Shaping a nanobody against a GP-PDE domain-containing protein

The target, a GP-PDE domain-containing protein from Pseudomonadota: MSARTTLQSFDWRTLAIARKIAPEIETACLTSEDSNFDTVKPDASGRSPWHAGLTFAEYVGSVPKLVEAAGCAVWSANAPSLTKARIDEAHALKLKVLAWTVNDRAEMSRLIDLGVDGLITDYPDRLGKLLEERGIRWR

The starting nanobody, numbered sequentially rather than by an antibody scheme: QVQLQESGGGLVQAGGSLRLSCAASGSISSANLVGWYRQAPGKQRELVAVILGDRTEYADSVKGRFTISRDNAKNTVYLQMDSLRPEDTAVYYCNAAGGIHTRPDYWGQGTQVTVSS

All structures and effects on binding here are computed predictions, not measurements.

Problem. Each mutant is built from and compared with the working design, initially the starting nanobody. The first carries p.Arg55Ile, p.Glu57Tyr and p.Arg103His. Binder Arg55, Glu57 and Arg103 form salt bridges with target Glu24, Lys20 and Asp122, respectively. Does binding get worse or better?

Solution. Much worse, by prediction, with no reliable placement on the target. Removing these complementary charges together probably costs too much. The working design stands.

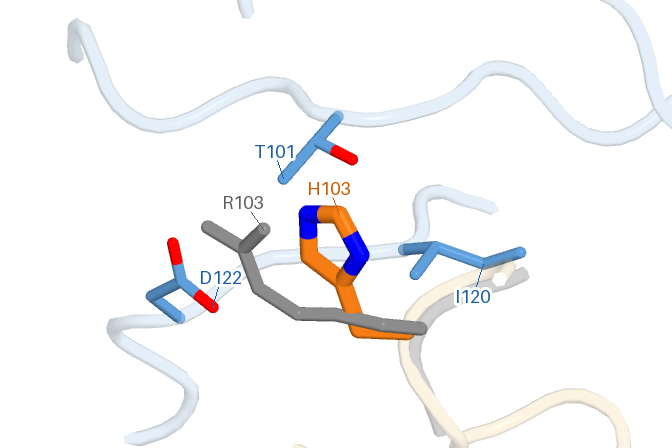
p.Arg103His near target Thr101, Ile120 and Asp122, with old side chains gray, new ones orange and target residues blue. These views use one predicted model apiece and draw its polar contacts as dashes; some don't hold up in repeat predictions, and the text doesn't count them.

Problem. Binder Leu33 rests on target Thr14 and Ala18, Leu52 on target Met1, Leu7 and Ile21, and Pro104 on target Phe10, Leu30 and Trp100. Claim: p.Leu33Arg, p.Leu52Lys and p.Pro104Ile make a better binder. Agree or disagree?

Solution. Disagree; predicted binding is far worse, and no dependable complex emerges. Long, charged side chains probably suit these largely nonpolar patches poorly.

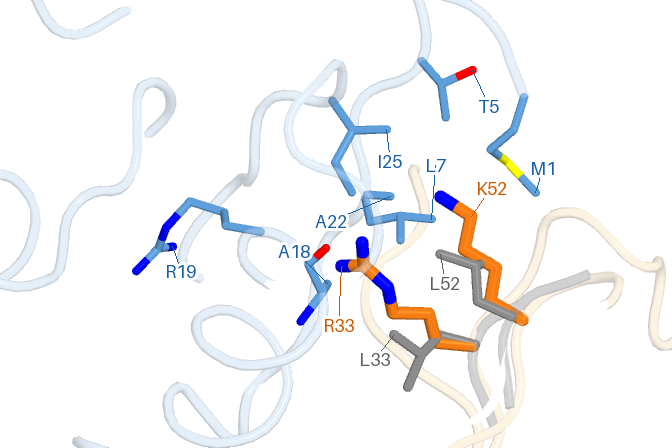
p.Leu33Arg and p.Leu52Lys, overlaid on the earlier pose, near target Leu7, Ala18 and Ala22.

Problem. In the binder's CDR3 loop, Gly99 skims target residues 6 to 8, Thr102's backbone hydrogen-bonds to target Gln8, and Asp105 hydrogen-bonds to target Ser9. Rate p.Gly99Ile with p.Thr102Asn and p.Asp105Ser: helps, hurts or neutral?

Solution. Neutral in the prediction, so nothing is kept. Binder Ile99 and Asn102 both make backbone hydrogen bonds to target Gln8, which need no particular side chain. The bond to target Ser9 disappears, suggesting it is dispensable.

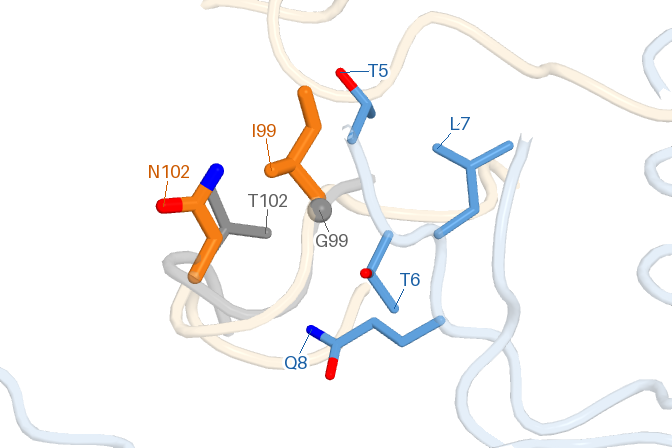
p.Gly99Ile and p.Thr102Asn beside target Thr6, Leu7 and Gln8.

Problem. Binder Gly98 pairs backbone to backbone with target Gln8, while Leu33, Arg103 and Asp105 touch target Thr14 and Ala18, Asp122 and Ser9, respectively. Is combining p.Leu33Ile, p.Gly98Asp, p.Arg103Lys and p.Asp105Tyr deleterious?

Solution. No, it is predicted to be neutral and is not adopted. Binder Ile33 adds target Leu7, Asp98 only brushes target Gln8, and Lys103 and Tyr105 find no lasting partner. Extra packing may offset the lost polar contacts, or those may matter little.

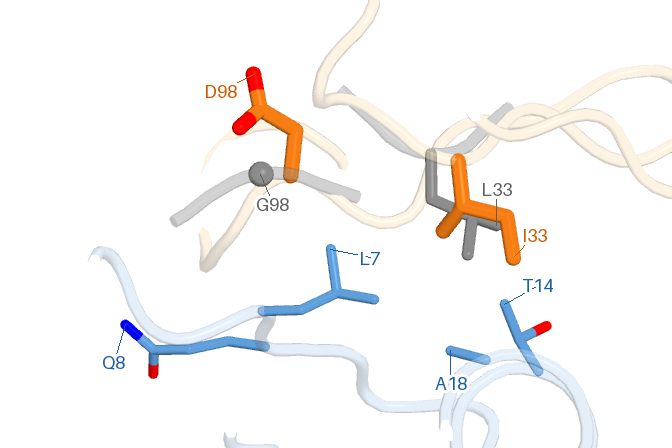
p.Leu33Ile and p.Gly98Asp near target Leu7, Gln8, Thr14 and Ala18.

Problem. Binder Glu57 lies on target Ile17 and Ile21 and pairs with target Lys20. Binder Gly99 makes only glancing contact, and Asn32 and His101 nothing steady. Should I expect p.Asn32Ile, p.Glu57Asp, p.Gly99Pro and p.His101Asp to leave binding intact, or change it?

Solution. Expect a change for the better; this becomes the working design. Binder Asp57 keeps the salt bridge with a shorter side chain, Pro99's backbone bonds to target Gln8, and Ile100 shifts toward target Ala28 and Val74. Binder Ile32 stays unengaged and Asp101 grazes target Ile120. Proline may stiffen CDR3 usefully, but no single replacement can be credited.

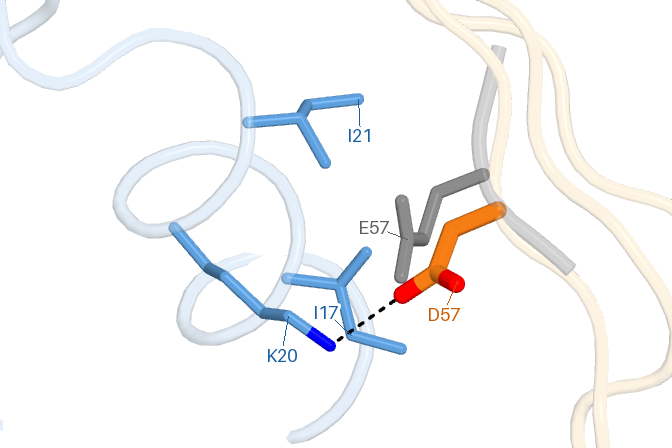
p.Glu57Asp beside target Ile17, Lys20 and Ile21.

Problem. Binder Leu52 now touches target Ile25, Asp101 grazes target Ile120, and Pro104 lies on target Phe10, Leu30 and Trp100. Tag the mutant with p.Leu52Ile, p.Asp101Gly and p.Pro104Leu: better, worse or tie?

Solution. Better, as modelled, and all three enter the working design. Binder Ile52 settles on target Ala18, Ile21 and Ala22, and Ile32 now reaches target Thr5 and Leu7. Binder Gly101 hardly makes contact, and Leu104 loses proline's partners. A closer nonpolar fit along the target helix spanning Ile17 and Ile21 may outweigh that loss.

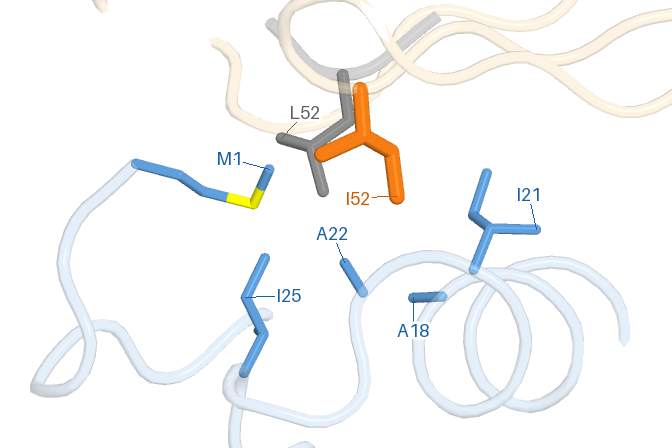
p.Leu52Ile among target Ala18, Ile21, Ala22 and Ile25.

Problem. Binder Val50 and Asp57 share target Ile17, Asp57 also meets target Lys20 and Ile21, and Gly98 bonds to target Gln8's backbone. Do p.Val50Leu, p.Asp57Glu and p.Gly98Asp make binding worse or better?

Solution. Much worse, most likely; the model finds no convincing arrangement. Binder Glu57 and Asp98 were tolerated earlier, so crowding at target Ile17 by two longer side chains is one possible cause.

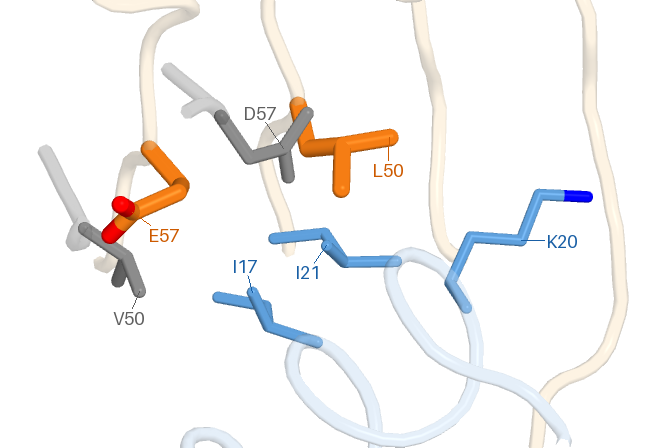
p.Asp57Glu and p.Val50Leu near target Ile17, Lys20 and Ile21.

Problem. Binder Ile100 bonds to target Thr6's backbone and nestles among target Thr6, Ala28, Leu98 and Ile120. Binder Asp57, Gly98 and Arg103 hold target Lys20, Gln8 and Asp122. Claim: p.Asp57Ser, p.Gly98Ala, p.Ile100Val and p.Arg103Tyr improve binding. Agree or disagree?

Solution. Disagree; computed binding falls sharply. Binder Ala98 and Val100 keep their backbone bonds, but Val100 no longer reaches target Ala28, and the salt bridges at 57 and 103 vanish. Lost charge pairing and a shallower fit probably add up.

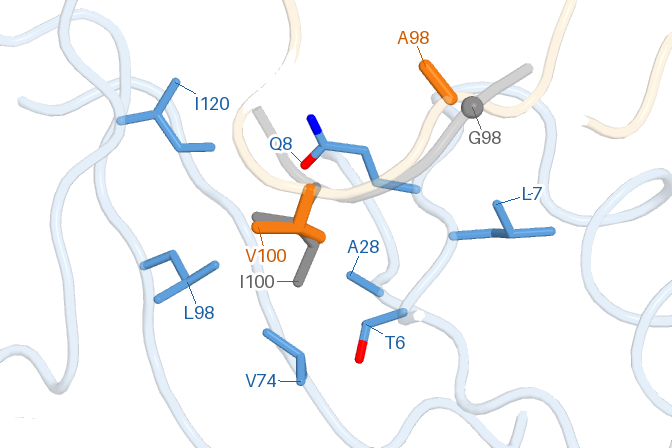
p.Ile100Val and p.Gly98Ala near target Thr6, Gln8, Ala28 and Leu98.

Problem. Binder Leu33 touches target Leu7 and Thr14, and Ile100 fills its nonpolar pocket. Binder Ala97 skims target residues 7 to 9, and Asp105 now just grazes target Phe10. Rate p.Leu33Val, p.Ala97Gly, p.Ile100Thr and p.Asp105Trp: helps, hurts or neutral?

Solution. It hurts predicted binding greatly. Binder Thr100 retains only target Thr6, while the other replacements keep much the same contacts. A small, polar side chain probably leaves the pocket underfilled.

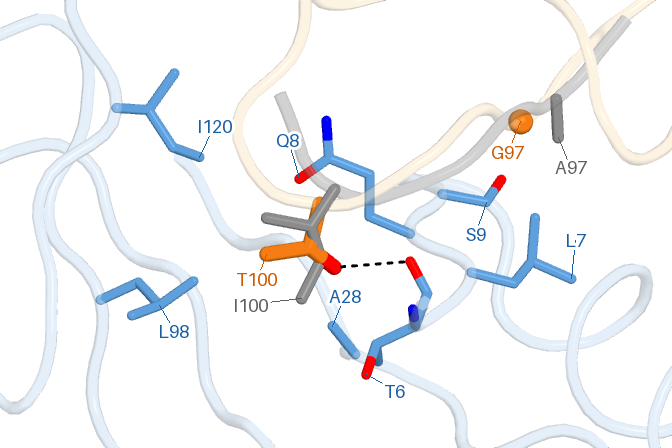
p.Ile100Thr and p.Ala97Gly near target Thr6, Gln8, Ala28, Leu98 and Ile120.

Problem. Binder Arg55 lies on target Met1, Ile21 and Ala22, bonds to Ile21's backbone and pairs with target Glu24. Binder Ile52 sits on the target helix, Thr102 bonds to target Gln8, and Asp105 brushes target Phe10. Is combining p.Ile52Pro, p.Arg55Tyr, p.Thr102Leu and p.Asp105His deleterious?

Solution. Yes, severely so in the prediction, which yields no trustworthy pose. Tyrosine lacks arginine's charge, and proline may distort the CDR2 loop.

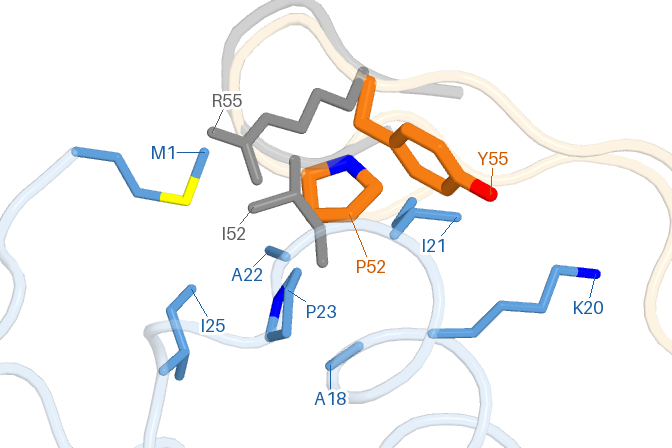
p.Arg55Tyr and p.Ile52Pro, overlaid on the earlier pose, near target Ala18, Ile21 and Ala22.

Problem. Binder Arg55 grips target Ile21 and Glu24, Thr56 skims target Ile21, and Gly98 bonds to target Gln8. Should I expect p.Arg55Thr, p.Thr56Asn and p.Gly98Ser to leave binding intact?

Solution. No, expect a large change for the worse, with the complex left uncertain. Threonine offers neither arginine's reach nor its charge, a plausible main cause.

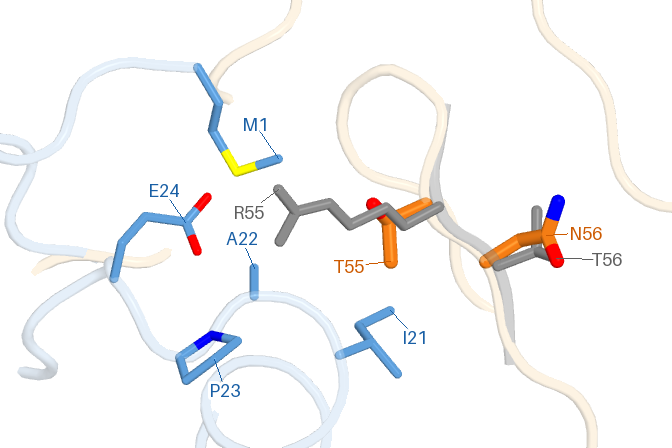
p.Arg55Thr and p.Thr56Asn, overlaid on the earlier pose, near target Ile21, Ala22 and Glu24.

Problem. Binder Ile52 covers target Ala18, Ile21 and Ala22, Ile100 occupies the pocket by target Leu98, and Arg103 pairs with target Asp122. Tag p.Ile52Tyr with p.Ile100Gly and p.Arg103Asn: better, worse or tie?

Solution. Far worse, as computed. Binder Tyr52 shifts to target Leu7, Ala22 and Ile25, and Asn103 has a backbone bond to target Gln8 but no salt bridge. Binder Gly100 keeps its backbone bond yet loses all packing, so that bond alone seems insufficient.

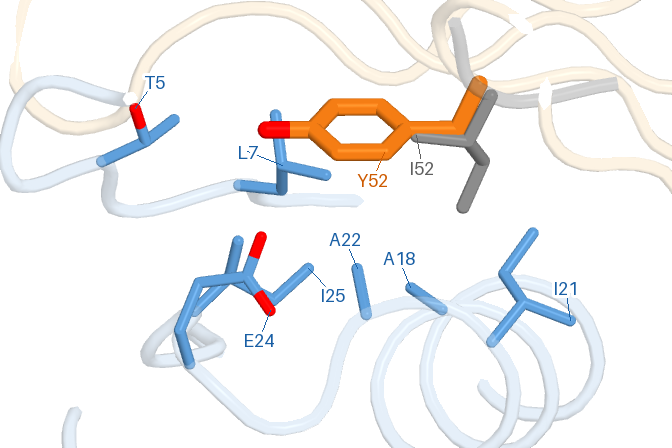
p.Ile52Tyr among target Leu7, Ala18, Ile21, Ala22 and Ile25.

Problem. Binder Leu33 touches target Leu7 and Thr14, Gly98 bonds to target Gln8, and Asp105 grazes target Phe10. Is binding worse or better with p.Leu33Ile, p.Gly98Val and p.Asp105Glu?

Solution. Worse, most likely, although binder Ile33 adds target Ala18 and Glu105 hydrogen-bonds to target Ser9 and Phe10. Binder Val98 keeps its bond, but Thr102 lets go of target Gln8 and Ile52 of target Ala18. Added bulk may nudge the loops out of place.

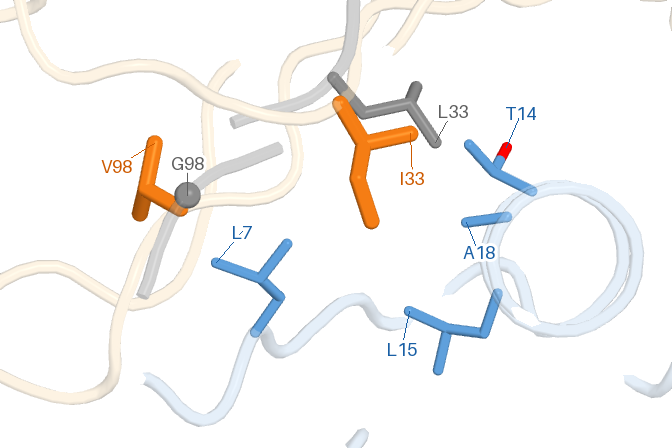
p.Leu33Ile and p.Gly98Val near target Leu7, Thr14 and Ala18.

Problem. Binder Val50 rests on target Ile17, Arg55 spans target Met1, Ile21, Ala22 and Glu24, and Gly101 skims target Gln8 and Ile120. Claim: p.Val50Thr, p.Arg55Pro and p.Gly101Ala give a better binder. Agree or disagree?

Solution. Disagree; it is predicted to bind far worse. Binder Thr50 and Ala101 keep their predecessors' contacts, but Pro55 touches only target Ile21. Losing arginine's salt bridge and hydrogen bond is the likeliest reason.

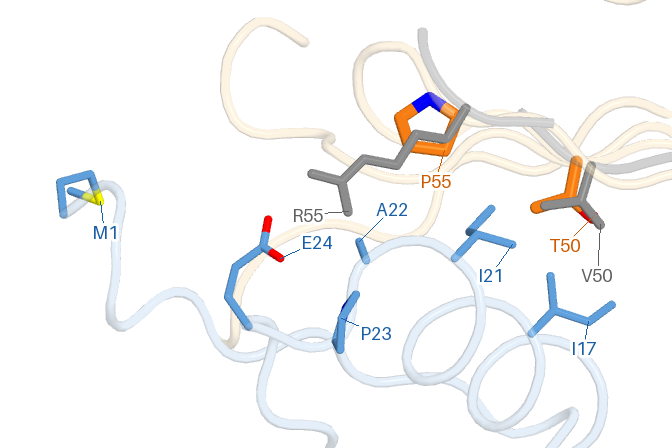
p.Arg55Pro and p.Val50Thr near target Ile17, Ile21 and Glu24.

Problem. Binder Ile32 lies on target Thr5 and Leu7, Pro99 skims target Thr5, Thr6 and Gln8, and Ile100 fills its pocket. Rate p.Ile32Pro, p.Pro99Leu and p.Ile100Gln: helps, hurts or neutral?

Solution. It hurts, in the model. Binder Pro32 loses target Thr5, and Leu99 stays peripheral. Binder Gln100 reaches target Val74 and Leu98 but leaves target Ala28 and Ile120; its polar amide probably suits this greasy pocket poorly.

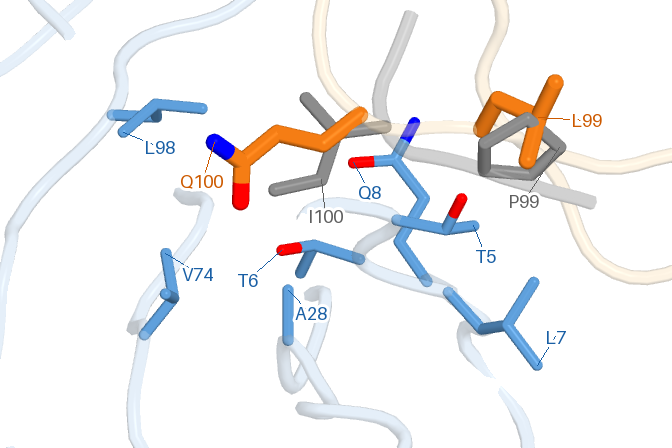
p.Ile100Gln and p.Pro99Leu near target Thr6, Ala28, Val74 and Leu98.

Problem. Binder Ile32 touches target Thr5 and Leu7, and Arg103 pairs with target Asp122. Binder Thr56 and Gly101 merely brush the target. Are p.Ile32Leu, p.Thr56Val, p.Gly101Tyr and p.Arg103Thr together deleterious?

Solution. Yes, they are predicted to be. Binder Leu32 and Val56 preserve the old contacts, and Tyr101 gains target Leu98 and Leu119. Binder Thr103 loses the salt bridge, but an earlier mutant lost it without predicted harm, so the contacts leave this drop partly unexplained.

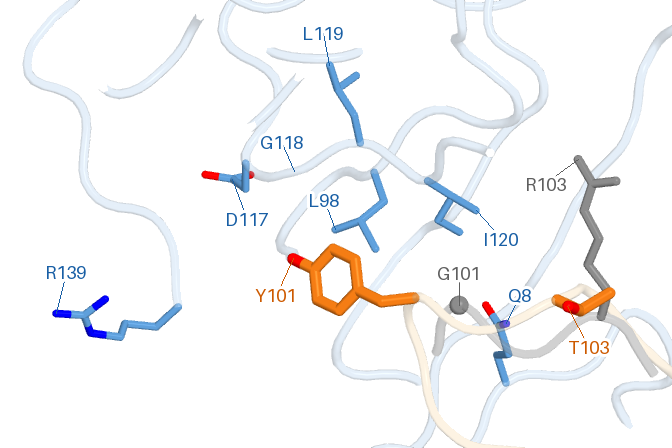
p.Gly101Tyr and p.Arg103Thr near target Gln8, Leu98, Leu119 and Ile120.

Problem. Binder Ile32 rests on target Thr5 and Leu7, Arg55 holds target Ile21 and Glu24, and Thr56 and Asp105 graze target Ile21 and Phe10. Should I expect p.Ile32Phe, p.Arg55Met, p.Thr56Lys and p.Asp105Ile to change binding?

Solution. Yes, expect a change for the worse. Binder Phe32 and Lys56 make no lasting contact, and Ile105 stays marginal. Binder Met55 still lies on target Ile21 and Ala22, suggesting that methionine mimics arginine's stalk but cannot replace its charged tip.

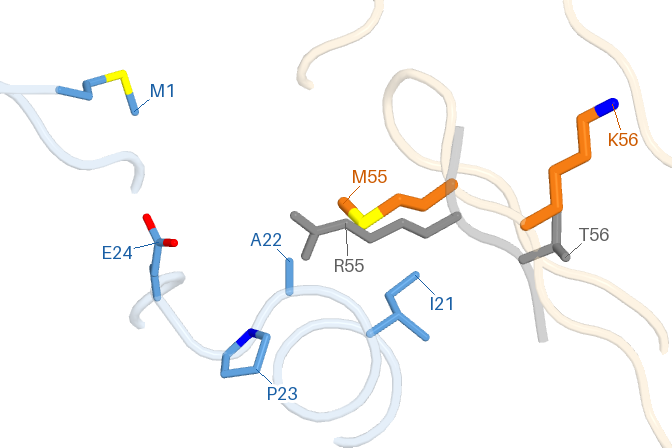
p.Arg55Met and p.Thr56Lys near target Ile21, Ala22 and Glu24.

Problem. Binder Ile32 touches target Thr5 and Leu7, Asp57 meets target Ile17, Lys20 and Ile21, and Pro99 skims the target strand around Thr6. Tag p.Ile32Asn with p.Asp57Glu and p.Pro99Gly: better, worse or tie?

Solution. Much worse, by prediction. All three restore starting residues. Binder Asn32 only brushes target Leu7, Glu57 keeps its salt bridge but loses target Ile21, and Thr102 releases target Gln8. Reduced packing and a floppier CDR3 with Gly99 may both contribute.

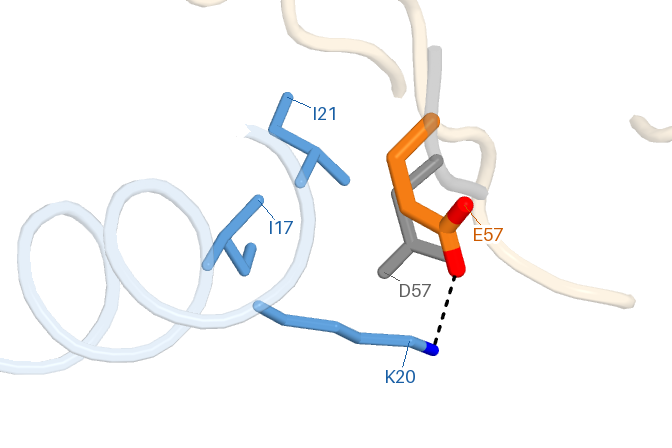
p.Asp57Glu beside target Ile17, Lys20 and Ile21.

The best design overall is the sixth mutant, carrying p.Asn32Ile, p.Leu52Ile, p.Glu57Asp, p.Gly99Pro, p.His101Gly and p.Pro104Leu relative to the start. It is predicted to bind far better than the starting nanobody, with moderate confidence in the modelled interface.

Its sequence: QVQLQESGGGLVQAGGSLRLSCAASGSISSAILVGWYRQAPGKQRELVAVIIGDRTDYADSVKGRFTISRDNAKNTVYLQMDSLRPEDTAVYYCNAAGPIGTRLDYWGQGTQVTVSS

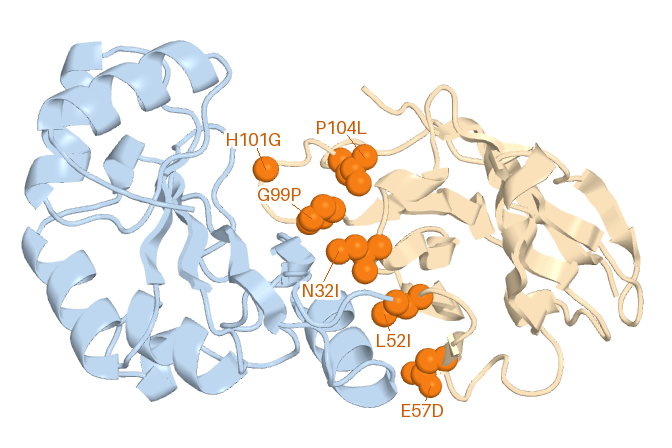
The final complex, with the target pale blue, the binder pale orange and side chains that differ from the start as orange spheres.

What does this target want? Every mutant changes several residues, so preferences at single positions are inferences. Along the target helix, the predictions favor compact nonpolar side chains: binder Val50 on target Ile17, and Ile52 on target Ala18, Ile21 and Ala22. Beside them they favor complementary charges, with binder Arg55 facing target Glu24 and Asp57 facing target Lys20. Binder Ile32 and Leu33 supply aliphatic cover for target Leu7.

Along the target strand, the predictions favor backbone hydrogen bonds from binder Gly98, Ile100 and Thr102 to target Thr6 and Gln8, with Pro99 possibly steadying the loop. Binder Ile100 should fill the pocket of target Ala28, Leu98 and Ile120. Binder Arg103's pairing with target Asp122 is less clearly needed, and extra contacts from 101 or 105 bring no evident gain.

The predictions argue against replacing binder Arg55, shrinking position 100 or making it polar, removing the acid at 57, putting positive charges at 33 and 52, and placing proline or tyrosine at 52.